# Nanobody variants against ferrous iron transport protein A

The target is archaeal ferrous iron transport protein A.

Target sequence: MARIYGSQGALKMTVMSLDVVPEGSEARIVRIGGGRHVIMRLLAMGVTPGSLVRIISNKMHGPVVIEVRSVTIGIGRGIARKILVEVIR

Starting nanobody sequence: EVQLVESGGGLVQAGGSLRLSCVASGINVEDHLLAWYRQPPGNERDWVATIFESFISYADSVKGRFTVSRDNAKNTLYLQMNSLEPEDTATYYCWDNFNKIWGQGTLVTVSS

This is the structural model for those sequences.
């Protein structure tokens, strides 16, 4: 939930790497990184800048499991560190 | 220095068309993951379209009406917008995924 304060009153969007996003969060992909082949795989799976994702599972070890348009995808932690997201809620 | 400069915005009647340009410097558009976003007045930026090599994807709200393309010789990204609606009114930005850089934006106003 976004919160607004007086002189700090600009609405803030929290940006972080996918590997540290808590389970249950909803987020928008901002940036993807990695080598060309990794990027093409992410794009083909629907992990693109602008996509909405839900974090289904993130145990801080093993894959980060996300849902993108009703499809569940496991993303290894090395790749997840290179995906920036804007946490919505 | 990497720069993205949008142009082509303006006032257009509903049902009309516009083509936006995003001229890049410091990168080659053919090698970068680029996107169009838009920010309606008083709202957050919404994703519009993404292009990387042969991959192209669109937001559902613009699919079939908008087309993204690029001209590698001119180092320019385009957004062709057809069948414009008042809800398409926004400042349109291009985005370079790899450098995390925005253009300054170009305003599109669609009147009824």
């Amino acid at each position: 939930m976004a919160r607004i304060y007086g002189s700090q009153g600009a609405l803030k969007m929290t940006v972080m790497s996918l590997d540290v996003v808590p389970e249950g969060s909803e987020a928008r992909i901002v940036r993807i990184g990695g080598g060309r082949h990794v990027i093409m795989r992410l794009l083909a799976m629907g992990v693109t800048p602008g996509s909405l994702v839900r974090i289904i599972s993130n145990k801080m070890h093993g894959p980060v499991v996300i849902e993108v348009r009703s499809v569940t995808i496991g993303i290894g932690r090395g790749i997840a560190r290179k995906i920036l997201v804007e946490v919505i809620r | 220095e990497v720069q993205l400069v949008e142009s082509g915005g303006g006032l257009v009647q509903a049902g009309g068309s516009l083509r936006l340009s995003c001229v890049a410097s410091g990168i080659n558009v053919e090698d970068h993951l680029l996107a169009w976003y838009r920010q309606p007045p008083g709202n957050e930026r919404d994703w519009v379209a993404t292009i990387f090599e042969s991959f192209i994807s669109y937001a559902d709200s613009v699919k079939g009406r908008f087309t993204v393309s690029r001209d590698n010789a001119k180092n320019t990204l385009y957004l062709q917008m057809n069948s414009l609606e008042p809800e398409d009114t926004a400042t349109y930005y291009c985005w370079d995924n790899f450098n995390k850089i925005w253009g300054q934006g170009t305003l599109v106003t669609v009147s009824s």

All structures and outcomes described here are computed predictions that have not been verified by measurement.

## Leu33 to Tyr and Asn97 to Val

The first variant alters binder Leu33 in CDR1 and Asn97 in CDR3 (numbered sequentially along the chain). Their contacts are unknown because the starting design cannot be placed reliably on the target. Applied to the parent sequence, meaning the best design so far, the pair is predicted to disfavor binding. The pose stays uncertain and offers no explanation. Throughout, only improvements are carried forward.

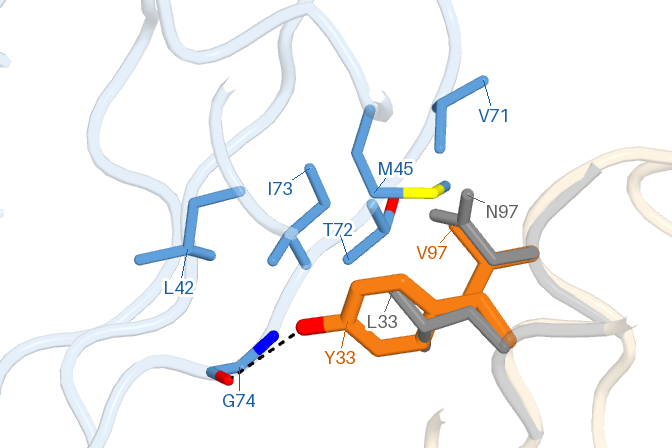
Leu33 to Tyr and Asn97 to Val, overlaid near target Leu42, Met45 and Ile73, with old side chains gray, new ones orange and target residues blue. In every panel, a dashed line is a polar contact in that particular model; the text follows the consensus of the predictions, so the two can differ.

## Leu33 to Ile and Asn97 to Leu

The same two positions are evaluated with aliphatic side chains, which hurt modelled binding. Again, there are no dependable contacts to interpret.

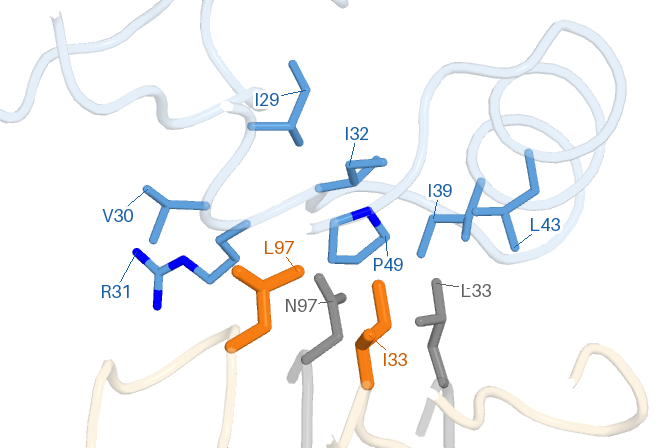
Leu33 to Ile and Asn97 to Leu, with target Arg31, Ile32 and Leu43.

## Lys100 to Trp

Lys100 in CDR3, whose contacts are also unknown, becomes tryptophan. This variant is predicted to bind more strongly than the parent sequence, which it replaces. A defined pose emerges, with Trp100 against target Val30, Arg31 and Leu84. Both the added packing and the removal of a positive charge near Arg31 may contribute.

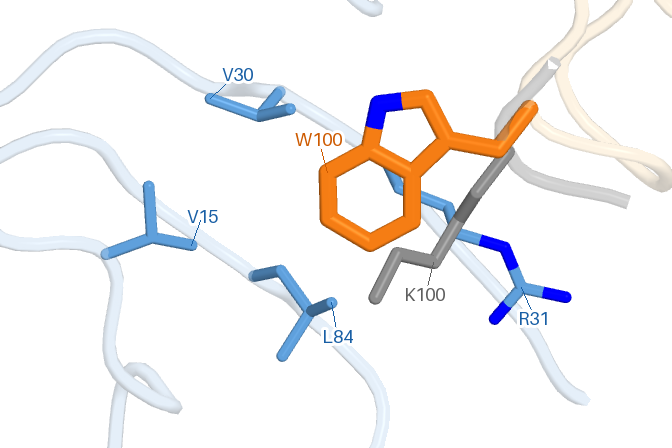
Lys100 to Trp, with target Val30, Arg31 and Leu84.

## Phe52 to Arg and Asn97 to Ser

Phe52 in CDR2 rests on the target's helical residues Ile39, Met40 and Leu43. Binder Asn97 contacts target Arg31 and Ile32, hydrogen-bonding to the former through its own backbone and to the backbone of the latter. According to the model, the two substitutions greatly decrease binding, and no reliable pose remains. Arginine probably suits the hydrophobic patch poorly, and serine may be too short to reach Ile32.

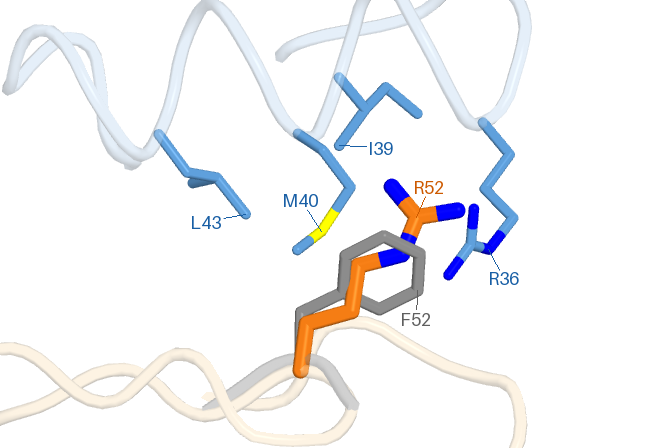
Phe52 to Arg, overlaid on the earlier pose with target Ile39, Met40 and Leu43.

## Leu33 to Trp, Ser54 to Glu and Phe55 to Glu

Leu33 lies against target Ile32, Leu43 and Pro49. In CDR2, Ser54 grazes target Met40, and Phe55 covers Leu43 and Thr48. Applied to the parent sequence, the substitutions are predicted to disfavor binding strongly. The pose becomes uncertain, perhaps because tryptophan crowds the interface or the glutamates bring charge to a largely nonpolar surface.

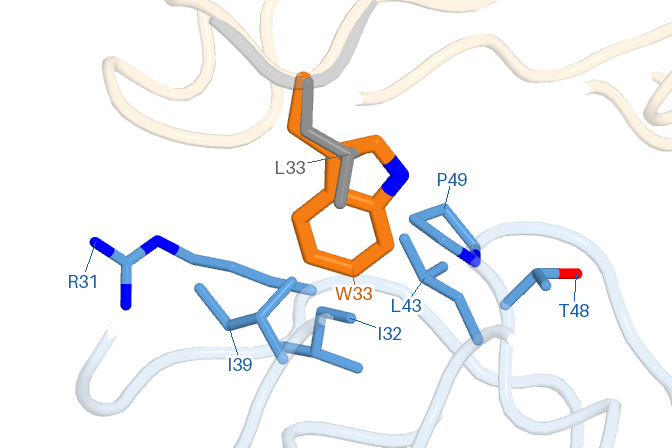
Leu33 to Trp, overlaid on the earlier pose with target Ile32, Leu43 and Pro49.

## Glu53 to Met and Asn97 to Glu

Glu53 in CDR2 forms a salt bridge with target Arg36, while Asn97 bonds to target Arg31 and Ile32. Evaluated together, these substitutions hurt computed binding severely and leave the placement unresolved. Unlike asparagine, glutamate has no side-chain hydrogen to donate to a backbone carbonyl, which may explain part of the loss.

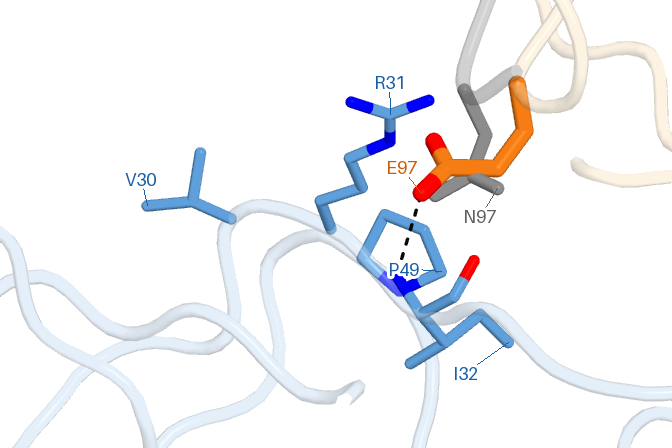
Asn97 to Glu, with target Val30, Arg31 and Ile32.

## Tyr58 to Phe

Tyr58 in CDR2 makes no persistent contact with the target. The phenylalanine variant is expected to bind on par with the parent sequence, which is kept. Phe58 also lacks a steady partner, so the hydroxyl appears unimportant here.

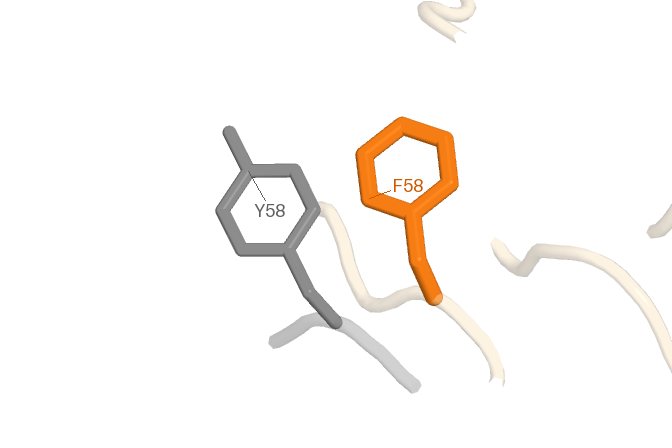
Tyr58 to Phe, with no target residue near enough to draw.

## Phe98 to Tyr

Phe98 in CDR3 touches target Ile39, and its backbone hydrogen-bonds to Arg31. According to the model, tyrosine here decreases binding. The hydrogen bond survives but the Ile39 contact disappears, suggesting that a hydroxyl fits poorly beside this nonpolar side chain.

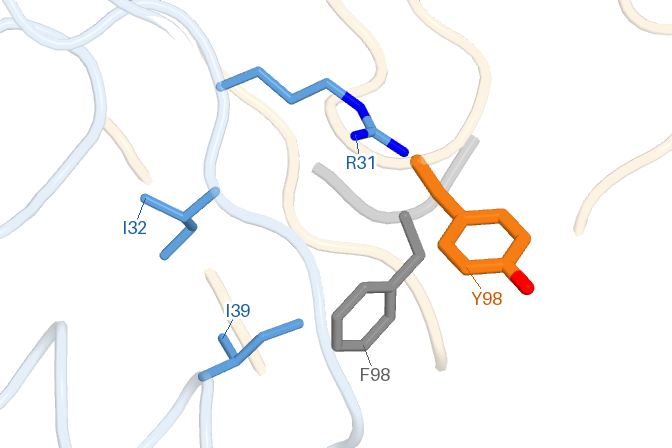
Phe98 to Tyr, with target Arg31, Ile32 and Ile39.

## Phe52 to Leu

Phe52 spans target Ile39, Met40 and Leu43. Introduced into the parent sequence, leucine is expected to disfavor binding. It keeps Met40 and Leu43 but loses Ile39, probably because it is smaller. New packing and a hydrogen bond between binder Thr50 and target Pro49 apparently do not compensate.

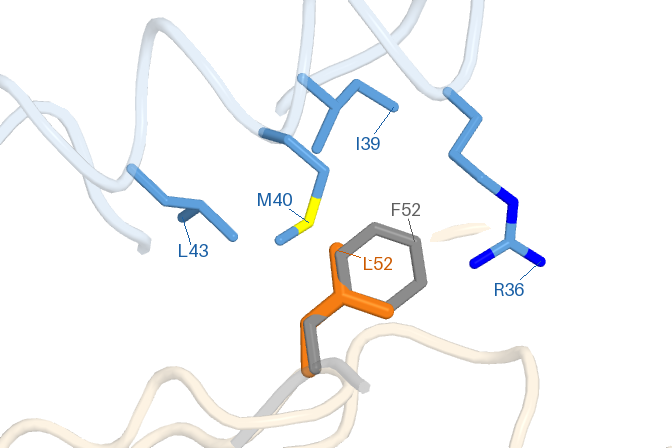
Phe52 to Leu, with target Ile39, Met40 and Leu43.

## Leu33 to Arg, Phe52 to Thr and Phe55 to Asn

Binder Leu33, Phe52 and Phe55 all meet target Leu43. Their polar replacements are evaluated together and hurt predicted binding greatly. No trustworthy pose results, plausibly because the hydrophobic cluster around Leu43 is dismantled.

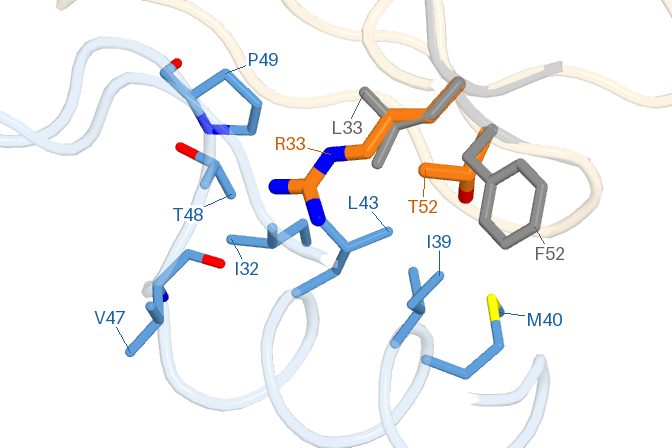
Leu33 to Arg and Phe52 to Thr, overlaid on the earlier pose with target Ile39, Leu43 and Pro49.

## Phe55 to Tyr, Tyr58 to Trp and Asn97 to Gln

Phe55 contacts target Leu43 and Thr48, Tyr58 has no steady partner, and Asn97 bonds to target Arg31 and Ile32. The variant is predicted to bind about as well as the parent sequence and is not retained.

In a shifted pose, Tyr55 touches target Leu43 and Ala44 and hydrogen-bonds to the Leu43 backbone, while the Trp58 backbone bonds to target Arg69. Gln97 preserves the bond to Ile32, but binder positions 97 and 98 lose their backbone bonds to Arg31. Gains and losses seem to cancel.

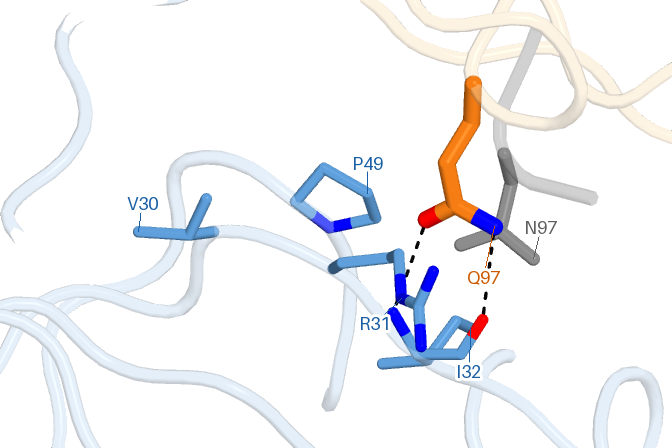
Asn97 to Gln, with target Arg31, Ile32 and Pro49.

## His32 to Ser, Asn97 to Tyr and Trp100 to Glu

Binder His32 in CDR1 has no lasting contact, whereas Asn97 and Trp100 both engage the target strand around Arg31. According to the model, the combination sharply decreases binding, and the pose is undetermined. Replacing the small amide at 97 with a bulky ring is a plausible cause, although it is not isolated.

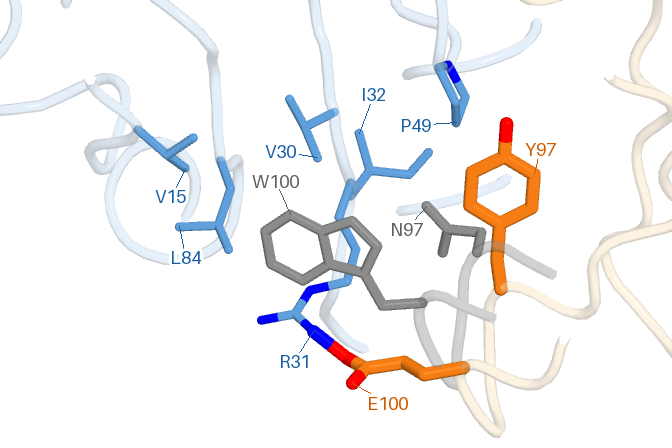
Asn97 to Tyr and Trp100 to Glu, with target Val30, Arg31 and Ile32.

## Glu53 to Thr, Phe55 to Tyr and Phe98 to Val

Glu53, Phe55 and Phe98 meet the target helix at Arg36, Leu43 and Ile39, respectively. Applied to the parent sequence, these substitutions strongly disfavor modelled binding. Without a reliable pose the cause is unclear, though valine may be too short to reach Ile39.

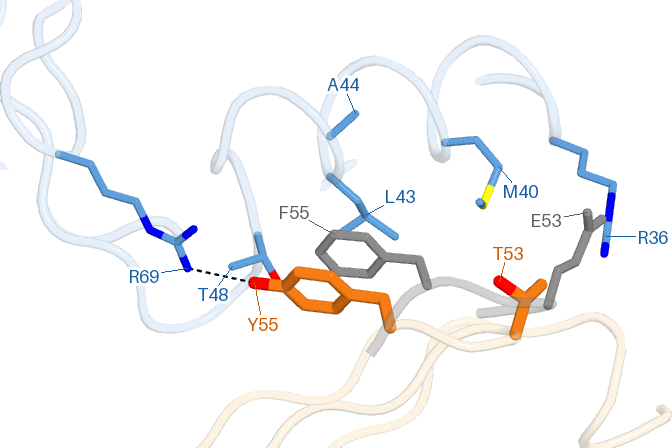
Glu53 to Thr and Phe55 to Tyr, with target Arg36, Met40 and Leu43.

## Phe52 to Tyr and Phe55 to Val

Phe52 lies on target Ile39, Met40 and Leu43, and Phe55 on Leu43 and Thr48. Evaluated as a pair, the substitutions help predicted binding, and both enter the parent sequence.

Tyr52 keeps the earlier contacts and adds target Arg36, while Val55 sits on Met40 and Leu43. Target Thr48 now touches binder Trp47 and hydrogen-bonds to Thr50, and binder Glu53 reaches Met40. The longer side chain at 52 and smaller one at 55 may together let CDR2 fit more closely.

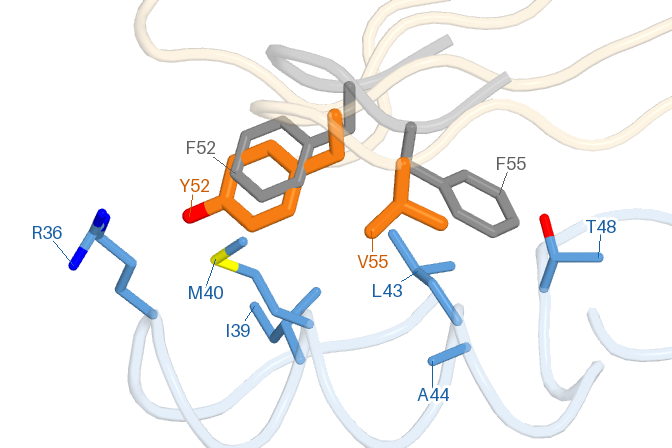
Phe52 to Tyr and Phe55 to Val, with target Arg36, Met40, Leu43 and Thr48.

## Tyr52 to Phe, Val55 to Phe and Asn97 to Glu

Binder Tyr52 and Val55, which rest on the target helix, revert, and Asn97, bonded to target Arg31 and Ile32, becomes glutamate. The variant is expected to bind far more weakly than the parent sequence and has no defined pose. Only Glu97 distinguishes it from the previous parent sequence, which has one, so losing the amide or adding charge here appears disruptive by itself.

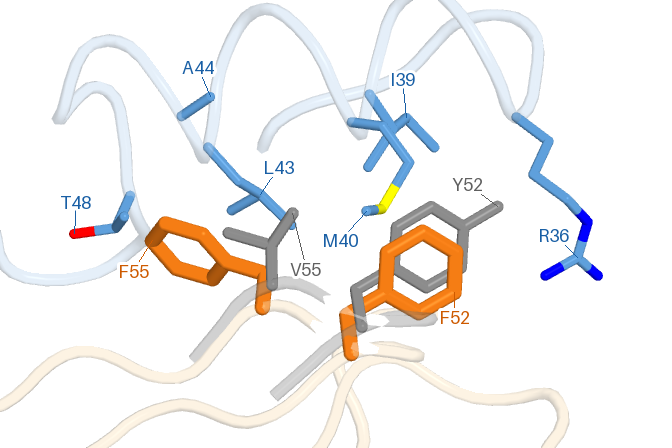
Tyr52 to Phe and Val55 to Phe, with target Ile39, Met40 and Leu43.

## Glu30 to Lys, Glu53 to Trp and Trp100 to Glu

Binder Glu30 in CDR1 has no steady contact. Glu53 pairs with target Arg36 and touches Met40, and Trp100 covers target Val30, Arg31 and Leu84. According to the model, the substitutions greatly increase binding, and all are carried forward.

Trp53 gives up the salt bridge but still lies against Arg36 and Met40, where its broad ring may suit the long side chains. Glu100 forms a salt bridge with Arg31, and Lys30 finds no lasting partner. Charge pairing and aromatic packing probably both matter, but their shares cannot be separated.

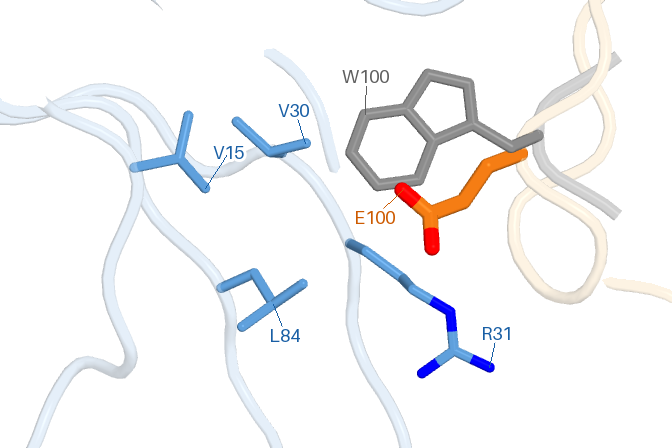
Trp100 to Glu, with target Val30, Arg31 and Leu84.

## Tyr52 to Arg, Ser54 to Thr and Tyr58 to His

Tyr52 covers the target helix from Arg36 to Leu43, Ser54 brushes Met40, and the Tyr58 backbone now bonds to target Arg69. Applied to the parent sequence, the substitutions are predicted to disfavor binding heavily. The placement becomes unreliable, most plausibly because arginine again brings positive charge to the hydrophobic patch beside Arg36.

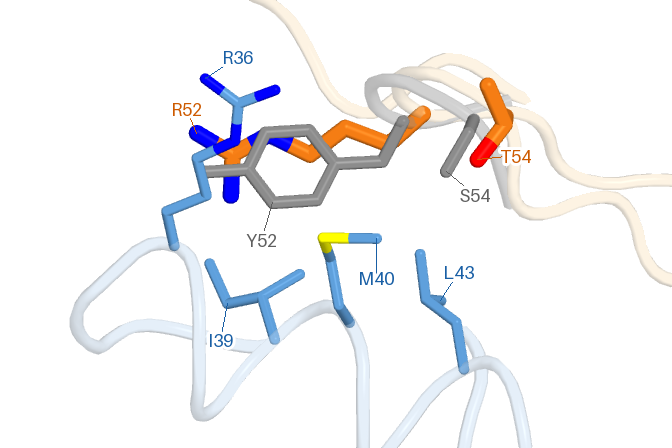
Tyr52 to Arg and Ser54 to Thr, overlaid on the earlier pose with target Arg36, Met40 and Leu43.

## Final design and target preferences

The best design carries Lys30, Tyr52, Trp53, Val55 and Glu100 and is predicted to bind far better than the starting nanobody.

Final sequence: EVQLVESGGGLVQAGGSLRLSCVASGINVKDHLLAWYRQPPGNERDWVATIYWSVISYADSVKGRFTVSRDNAKNTLYLQMNSLEPEDTATYYCWDNFNEIWGQGTLVTVSS

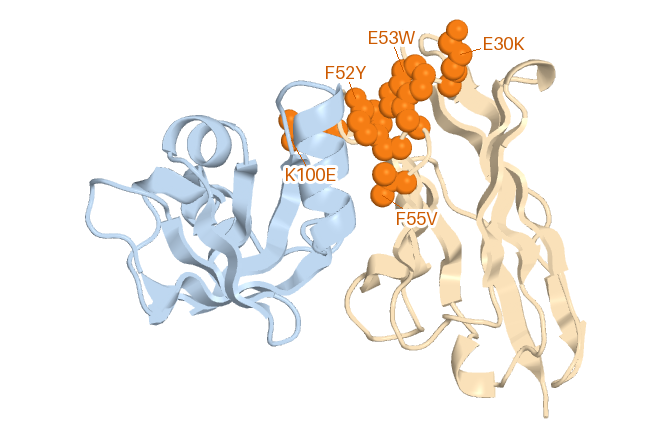
The final complex, with the target pale blue, the binder pale orange and side chains that differ from the start as orange spheres.

The predictions favor a largely nonpolar cover for target Ile39, Met40 and Leu43: Leu33, an aromatic ring at 52 and phenylalanine at 98, with Tyr52, Trp53 and Val55 the best CDR2 combination tried. Along the target strand at Arg31 and Ile32, they favor an amide at 97, backbone hydrogen bonds from 97 and 98, and tryptophan or, in the final combination, glutamate at 100. Binder Tyr37, Trp47, Thr50 and Trp95 complete the modelled interface at target Thr48 to Gly50, although none is varied.

The predictions argue against arginine or leucine at 52, tyrosine at 98, glutamate at 97 and lysine at 100. Less directly, they also discourage bulky or charged residues at 33.